# Mutating a minibinder against a DNA methyltransferase

The target was methylated-DNA--[protein]-cysteine S-methyltransferase from Gammaproteobacteria.

Target sequence: MNITISQNNTGKPDSQIRFTTGACQLGWLLVATKPSGICAIALGDDPDNLTTGFQNKFPDAKYIDSAPEFEHIFATLRKFIDMPEQGLALTLDTGGTPFQQRVWQALREIPVGATASYSDIARRIGSPNSARAVASACAANPLAIAIPCHRVLSIDGKLSGYRWGLERKAALLRREEMQHKSETPRQ

Starting binder sequence: QKLSSQELQSLVTEFLEKADQIESKLGEEGKEIIKKLVLIVLRIMFEYYDDPENKHFLNVIIEQYEQ

A model of the two together, with the target as the first chain:
């Protein structure tokens, strides 16, 4: 068990985080970046609440009022919400433990329009008895939509926890189902 | 000293991974004992952390674990 506990406010990790908010089809996005890539994507109804919540967690992060790199990121994310099958051409820095990273990678492999159970993901990562730990990793997902934890359901098919609200989870699933249907009858 | 949200979430995930591994090696009575101990730890953490994000994260996990 290798847990590296970073000291808060060492003056380096959080001070390199830049973030802002922007509107999208699901309300508002918060996006945060490090030099290594996008390290947070969150969804919410109120950009001031998103900003305050993120700043409380990362006191040294720098709010950016306007910058071209964020405009590009938001445009890319808005397009991705509409057309997730085209992929996401952005550099991501998820962080996380090796187990969390295995879970998040497996989530990215769930096709648009498909779903998986927590037990399915546990089996795919080679840890078939770890469904509850998988659920914990899903709840810890730092990157809304880019890591598609909205595609994971309980084994009975019920919508279960989504970090950014069950209504958004349902909306994402409906949009992905509709996109899948619109390609029928391609043959 | 309290852990950051990211550190807490990583620790809880690792804790559950270990608990799942131990549980898989036990009979039904042993599994119930591990389940109760895990829930006790999670509820203590829930009371210790005051911020809404950590409370929400822990509550979601507690609810899933009670199923």
């Amino acid at each position: 068990m290798n847990i590296t506990i970073s000291q808060n406010n060492t003056g380096k990790p959080d001070s390199q985080i830049r973030f802002t908010t922007g509107a999208c089809q699901l309300g508002w996005l918060l996006v945060a970046t490090k030099p290594s890539g996008i390290c947070a994507i969150a969804l919410g109804d109120d950009p001031d609440n998103l900003t305050t919540g993120f700043q409380n967690k990362f006191p040294d992060a720098k709010y950016i009022d306007s910058a071209p790199e964020f405009e590009h990121i938001f445009a890319t994310l808005r397009k991705f919400i509409d057309m997730p099958e085209q992929g996401l051409a952005l550099t991501l820095d998820t962080g996380g433990t090796p187990f969390q990273q295995r879970v998040w990678q497996a989530l990215r492999e769930i096709p648009v329009g498909a779903t998986a159970s927590y037990s399915d993901i546990a089996r795919r990562i080679g840890s078939p008895n770890s469904a509850r730990a998988v659920a914990s990793a899903c709840a810890a997902n730092p990157l809304a939509i880019a890591i598609p934890c909205h595609r994971v359901l309980s084994i009975d098919g019920k919508l279960s926890g989504y970090r950014w609200g069950l209504e958004r989870k349902a909306a994402l699933l409906r949009r992905e189902e509709m996109q899948h249907k619109s390609e029928t009858p391609r043959q | 000293q309290k852990l950051s949200s990211q550190e807490l979430q990583s620790l809880v995930t690792e804790f559950l991974e270990k608990a799942d591994q131990i549980e898989s090696k036990l009979g039904e009575e042993g599994k119930e004992i591990i389940k109760k101990l895990v829930l006790i730890v999670l509820r203590i953490m829930f009371e210790y952390y005051d911020d809404p994000e950590n409370k929400h994260f822990l509550n979601v996990i507690i609810e899933q674990y009670e199923q």

All structures and binding outcomes below were computed predictions, not measurements.

## 1. Glu23Lys + Tyr65Leu

With Glu23Lys + Tyr65Leu in place, the target was predicted to be engaged less well than by the parent sequence, here the starting binder. In binder helix 1, Glu23 had grazed target Arg132, and lysine put a positive charge beside that positive side chain. In helix 3, leucine still lay against Arg132, as Tyr65 had. New contacts elsewhere, including a salt bridge from binder Asp20 to Arg132, did not compensate. Repulsion was a plausible cause, although the smaller side chain at position 65 may also have contributed.

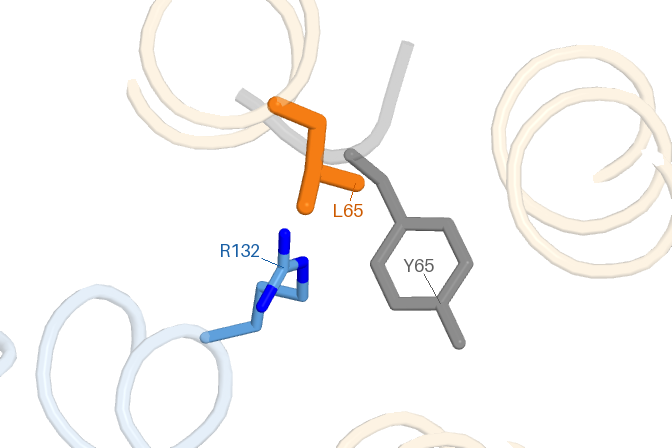
Tyr65Leu beside target Arg132, with the old side chain in gray, the new one in orange and the target in blue. Only one of the repeated predictions is pictured each time, with dashes for its possible hydrogen bonds; only those that persist from model to model count as bonds in the text.

## 2. Glu7Phe + Val12Gln

The predicted effect of Glu7Phe + Val12Gln on binding was detrimental. Both positions lay in helix 1, where Glu7 had made no lasting contact and Val12 had only brushed target Ser136. The mutant could not be placed reliably on the target, so its contacts offered no explanation.

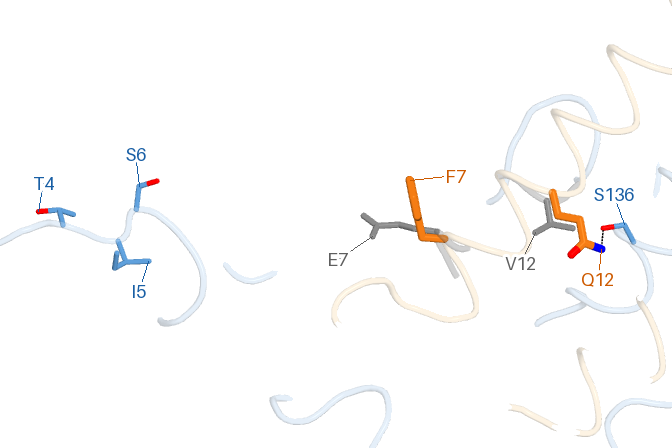
Glu7Phe + Val12Gln, with target Thr4, Ile5, Ser6 and Ser136.

## 3. Leu16Phe + Glu23Leu

The binder with Leu16Phe + Glu23Leu was predicted to underperform the parent sequence. Leu16 in helix 1 had rested against target Arg132 and Ala133, with binder Glu23 at the edge of the same arginine. No dependable bound arrangement emerged for the mutant. A rigid ring may have crowded the target helix, or losing a negative charge near Arg132 may have mattered.

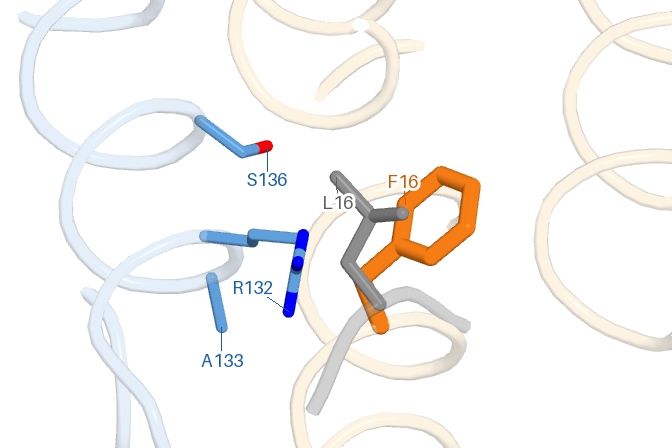
Leu16Phe, with target Arg132, Ala133 and Ser136.

## 4. Asp20Tyr

With Asp20Tyr in place, modelled engagement of the target was far worse than with the parent sequence. Asp20 in helix 1 had fitted against target loop residues Asn129 and Ser130 and hydrogen-bonded to the backbone of Ala133. The tyrosine variant had no trustworthy placement. A small carboxylate suits the exposed backbone NH groups at the start of a helix, and a bulky aromatic ring probably could not take over that role.

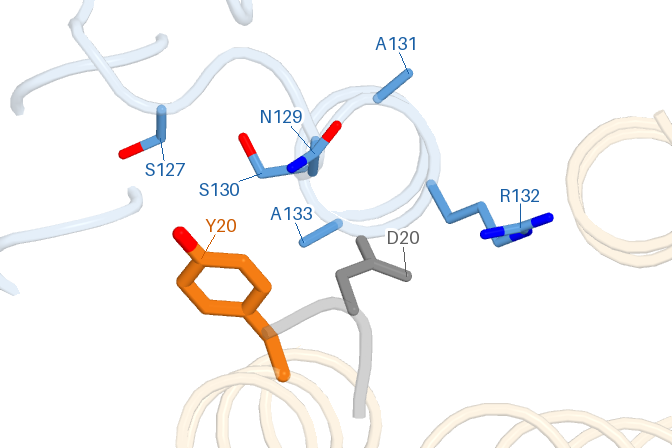
Asp20Tyr, with target residues including Asn129, Ser130, Arg132 and Ala133.

## 5. Ser5Thr + Gln64Leu

The computed effect of Ser5Thr + Gln64Leu on binding was favorable, and this design became the parent sequence. In helix 3, Gln64 had only skimmed target Tyr118, Ala135 and Ser160, whereas leucine settled against Tyr118. In helix 1, Thr5 touched target Lys57 less than serine had. Nonpolar contact between leucine and the aromatic ring seemed the likelier source of the gain, but neither mutation was tested alone.

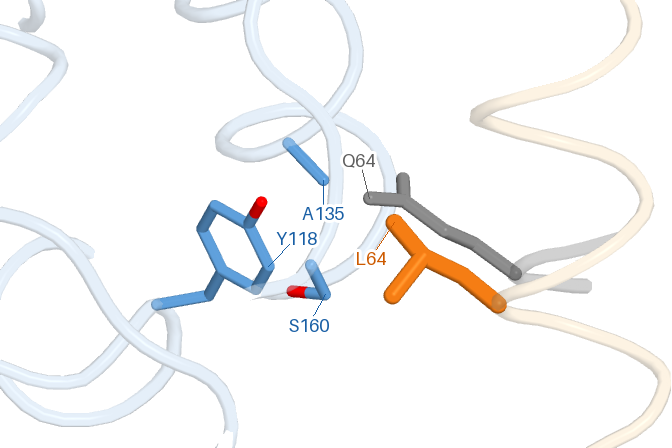
Gln64Leu, with target Tyr118, Ala135 and Ser160.

## 6. Ser10Pro + His56Asp

The binder with Ser10Pro + His56Asp fell short of the parent sequence in predicted binding. Position 10 traded a hydrogen bond to target Gln100 for contact with Thr97. In helix 3, His56 had lightly touched target Tyr162 and Arg163, while aspartate held no consistent contact. Binder Thr5 and Gln6 gained contact with target Lys57, without rescuing the design. Proline lacks a backbone NH and may have strained helix 1, though either mutation could have been responsible.

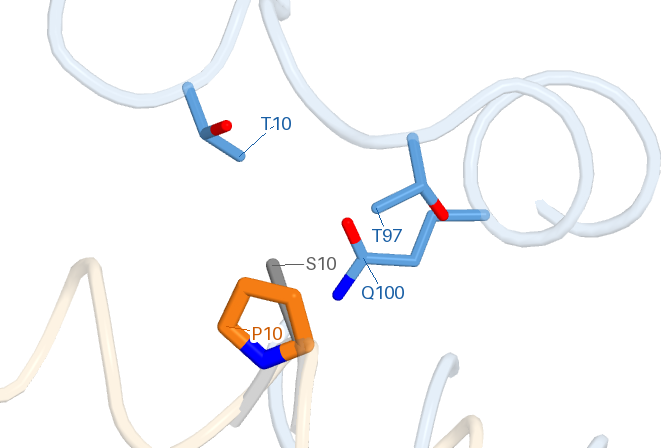
Ser10Pro, with target Thr10, Thr97 and Gln100.

## 7. Ser10Asn + Glu17Pro

With Ser10Asn + Glu17Pro in place, the target was predicted to be held far less well than by the parent sequence. Asn10 kept the hydrogen bond to target Gln100 and added contact with Thr97. Pro17 still met target Phe99 and also reached Ala133. However, binder Thr13 lost its packing against target Ser136, and binder Asp20 lost its contact with Ser130 and its bond to the Ala133 backbone. These losses on either side suggested that proline had distorted helix 1.

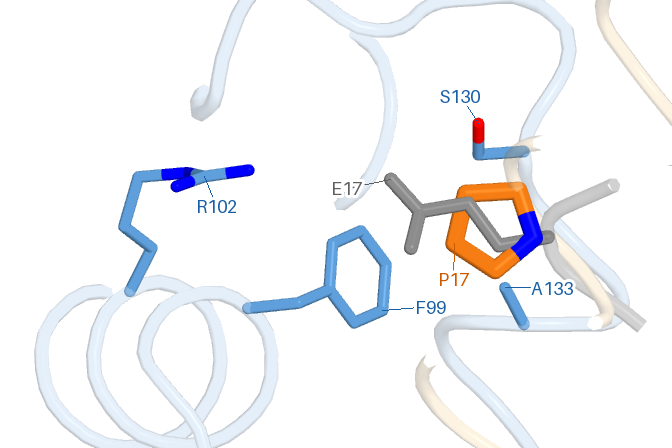
Glu17Pro, with target Phe99, Arg102, Ser130 and Ala133.

## 8. Asp20Tyr + His56Tyr

The predicted effect of Asp20Tyr + His56Tyr on binding was severely detrimental. In the parent sequence, Asp20 had a salt bridge to target Arg132 alongside its loop contacts and backbone hydrogen bond, while His56 only grazed target Tyr162 and Arg163. The mutant's position on the target was uncertain. Asp20Tyr had already caused a large loss alone, so this design revealed little about tyrosine at position 56.

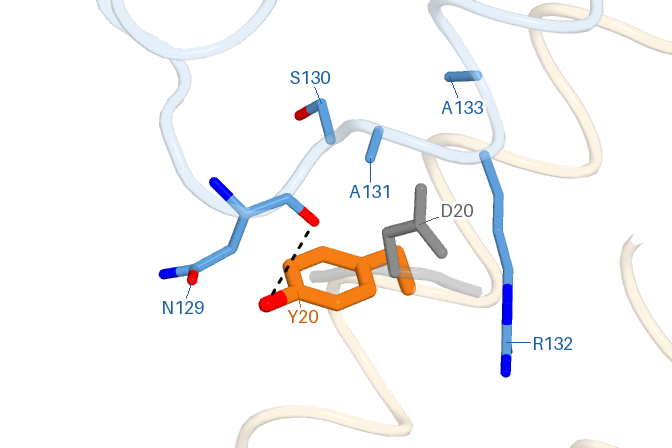
Asp20Tyr, with the target stretch from Asn129 to Ala133.

## 9. Thr13Tyr

The binder with Thr13Tyr was expected to bind less well than the parent sequence. Thr13 in helix 1 had nestled among target Phe99, Ser136 and Ala137, hydrogen-bonding to Ser136. Tyrosine kept these partners, reached Ala133, and added hydrogen bonds to Gln100 and the Ala137 backbone. But the binder shifted. Although its Glu17 and Leu64 found new partners, its Gln9, Ser10 and Glu53 lost interactions with target Ala140, Gln100 and Lys57, respectively. The larger residue apparently gained local contacts at the expense of the overall fit.

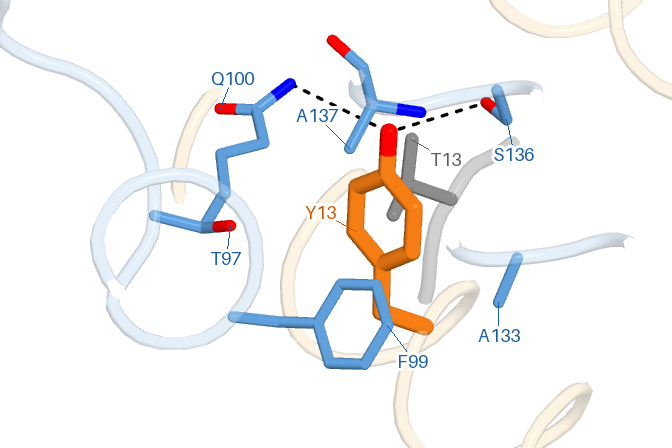
Thr13Tyr, with target residues including Phe99, Gln100, Ser136 and Ala137.

## 10. His56Trp

With His56Trp in place, predicted engagement of the target was far better than with the parent sequence. Where histidine had scarcely reached target Tyr162 and Arg163, tryptophan lay against both, as well as Gly161 in the same loop and Ala139 in the neighboring helix. Binder Thr5 also gained contact with target Lys57. The broad indole ring probably filled space that histidine had left open. This design became the parent sequence.

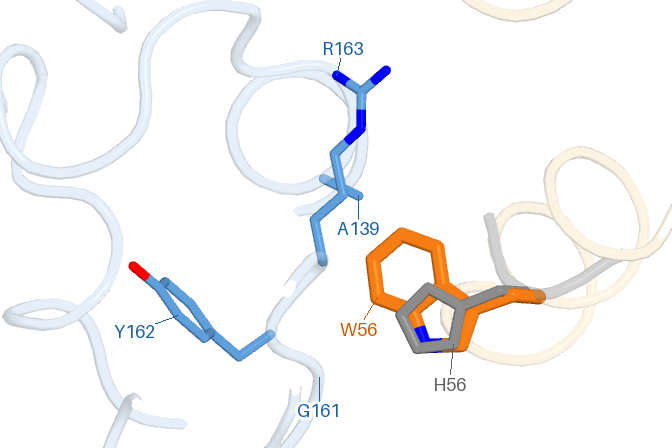
His56Trp, with target Ala139, Gly161, Tyr162 and Arg163.

## 11. Gln6Arg + Glu7Gln

The modelled effect of Gln6Arg + Glu7Gln on binding was roughly neutral. Near the start of helix 1, Arg6 retained glutamine's contact with target Phe58 and added a hydrogen bond to the Cys39 backbone. Meanwhile, binder position 7 lost contact with target Ile5, and binder Thr5 with target Lys57. Gains and losses may have cancelled, and neither mutation was kept.

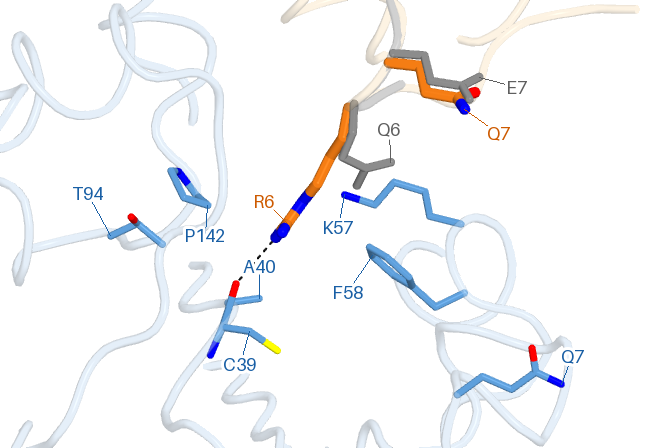
Gln6Arg + Glu7Gln, with target residues including Cys39, Lys57 and Phe58.

## 12. Gln6Arg

The binder with Gln6Arg alone approximately matched the parent sequence in predicted binding. Arginine again hydrogen-bonded to the backbone of target Cys39, but position 6 no longer rested on target Phe58, nor binder Thr5 on target Lys57. The long side chain seemed to exchange contacts without net benefit, and it was not retained.

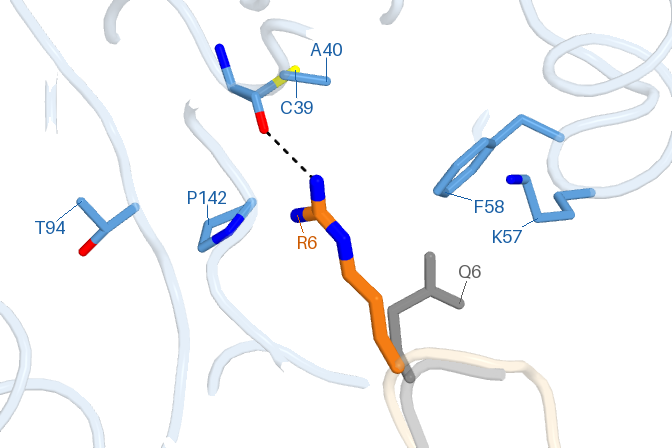
Gln6Arg, with target residues including Cys39, Ala40, Lys57 and Phe58.

## 13. Glu7Arg + Glu53Arg

With Glu7Arg + Glu53Arg in place, the target was predicted to be engaged far less well than by the parent sequence. Glu53 in helix 3 had formed salt bridges with target Lys57 and Arg163, and arginine replaced that attraction with a like charge near both. Position 7 also lost its contact with target Ile5. That contact had disappeared in design 11 without a net penalty, which pointed to the reversal at position 53 as the likelier cause.

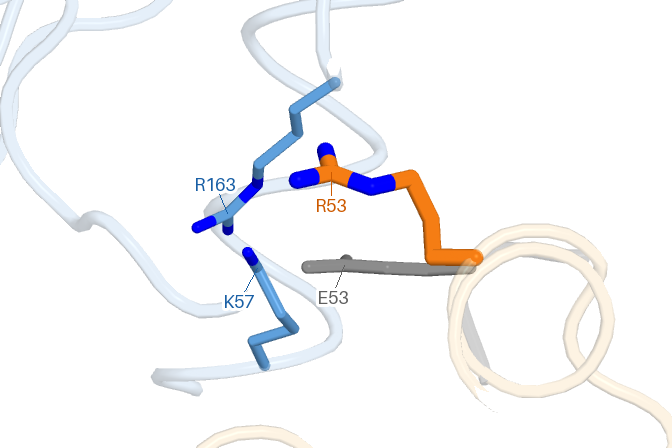
Glu53Arg, with target Lys57 and Arg163.

## 14. Glu23His + Leu64Met

The computed effect of Glu23His + Leu64Met on binding was about neutral. In this parent sequence, Glu23 formed a salt bridge with target Arg132, which histidine merely brushed. Leu64 now only skimmed target Tyr118, Arg132 and Ala135, whereas flexible methionine pressed against Arg132 and Ala135. Closer packing may have offset the lost charge pair. Neither mutation was carried forward.

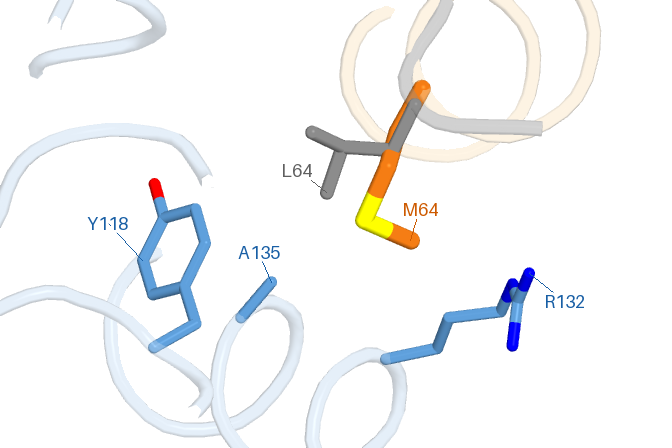
Leu64Met, with target Tyr118, Arg132 and Ala135.

## 15. Glu63Lys

The binder with Glu63Lys was predicted to bind about as well as the parent sequence, which stayed unchanged. Neither side chain at this helix 3 position made a persistent contact with the target. The charge reversal was probably tolerated because it lay outside the interface.

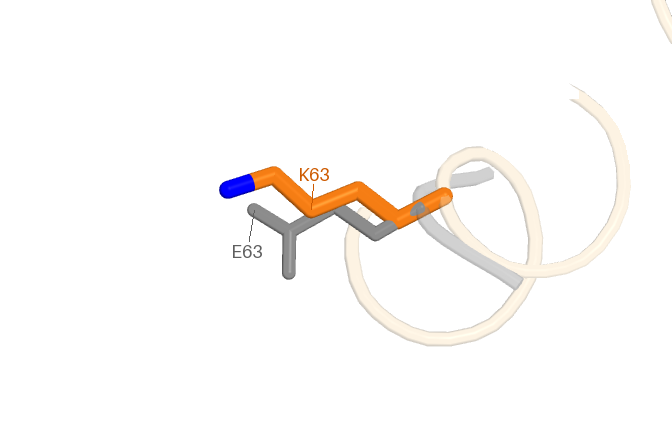
Glu63Lys, with no target residue near enough to be drawn.

## 16. Ser10Asn + Asn54Asp

With Ser10Asn + Asn54Asp in place, modelled engagement of the target was better than with the parent sequence, and both were kept. Ser10 had by now only grazed target Thr97 and Gln100, while the longer asparagine rested on Thr97 and hydrogen-bonded to Gln100. In helix 3, Asn54 had lacked a regular partner, but aspartate formed a salt bridge with target Lys57.

That lysine also gained a salt bridge from binder Asp51 and a hydrogen bond from binder Thr5, although binder Thr13 lost packing against target Ser136. Both mutations plausibly helped, in shares that could not be separated. The result also supported proline as the main problem in design 7.

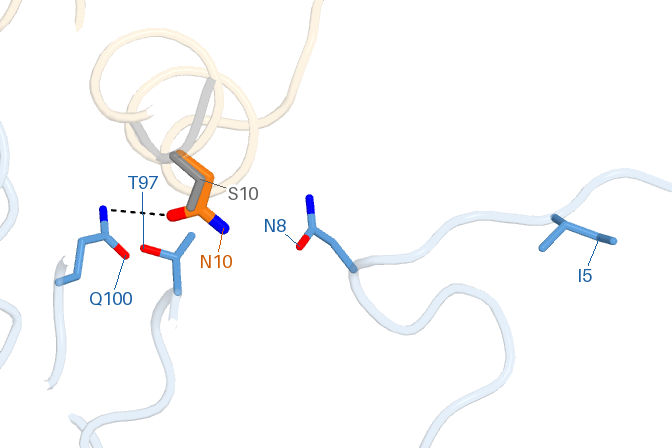
Ser10Asn, with target Ile5, Asn8, Thr97 and Gln100.

## 17. Gln6Arg

The predicted effect of Gln6Arg on binding was roughly neutral in the new parent sequence. Glutamine had lightly touched target Gly96, and arginine made only glancing contact with target Cys39 and Thr94. Position 6 appeared to be peripheral, and the mutation was not kept.

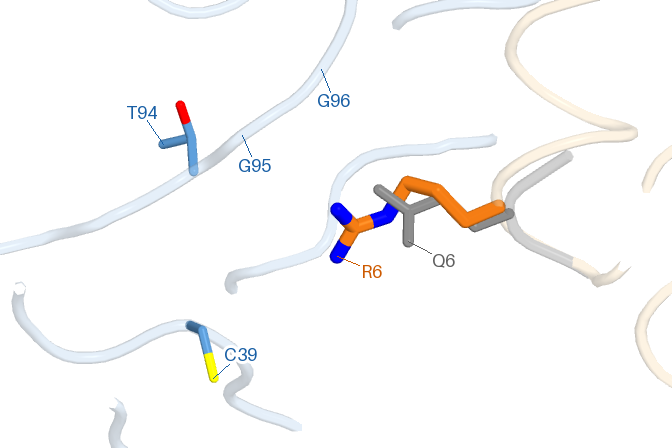
Gln6Arg, with target Cys39, Thr94, Gly95 and Gly96.

## What the predictions favored

The best binder was design 16, carrying Ser5Thr + Ser10Asn + Asn54Asp + His56Trp + Gln64Leu. It was predicted to bind far better than the starting binder, with a confidently modelled interface.

Final binder sequence: QKLSTQELQNLVTEFLEKADQIESKLGEEGKEIIKKLVLIVLRIMFEYYDDPEDKWFLNVIIELYEQ

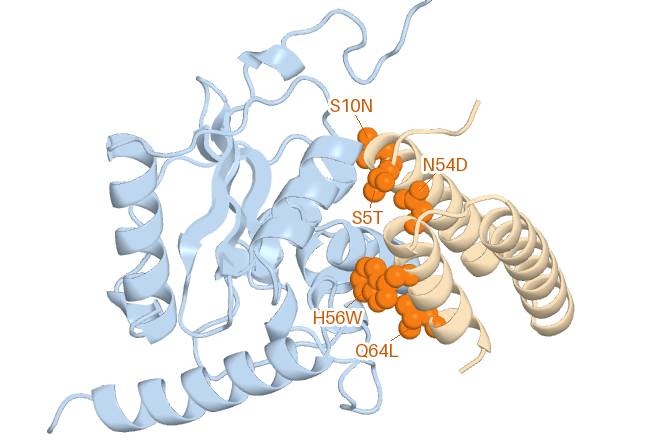
The final complex, with the target in pale blue, the binder in pale orange and side chains that differ from the start as orange spheres.

Binder helices 1 and 3 carried the interface. On helix 3, the predictions most clearly favored tryptophan at position 56, spanning target Ala139 and the loop from Gly161 to Arg163. They also favored designs with acidic residues around target Lys57 and Arg163, supplied by binder Glu53, Asp54 and the loop residue Asp51. Binder Phe57, Val60, Ile61, Leu64 and Tyr65 provided a largely nonpolar face, with methionine apparently tolerated at position 64.

On helix 1, the predictions favored compact polar residues: Asp20 against the target backbone at Arg132 and Ala133, Thr13 beside target Phe99 and Ser136, and probably Asn10 beside target Gln100. The changes tried at binder positions 6 and 63 offered no gain.

The predictions argued against tyrosine at binder positions 13 and 20. With less certainty, because the mutations came in pairs, they also argued against phenylalanine at position 16, proline within helix 1, and positive charge at positions 23 and 53, facing the target's own basic residues.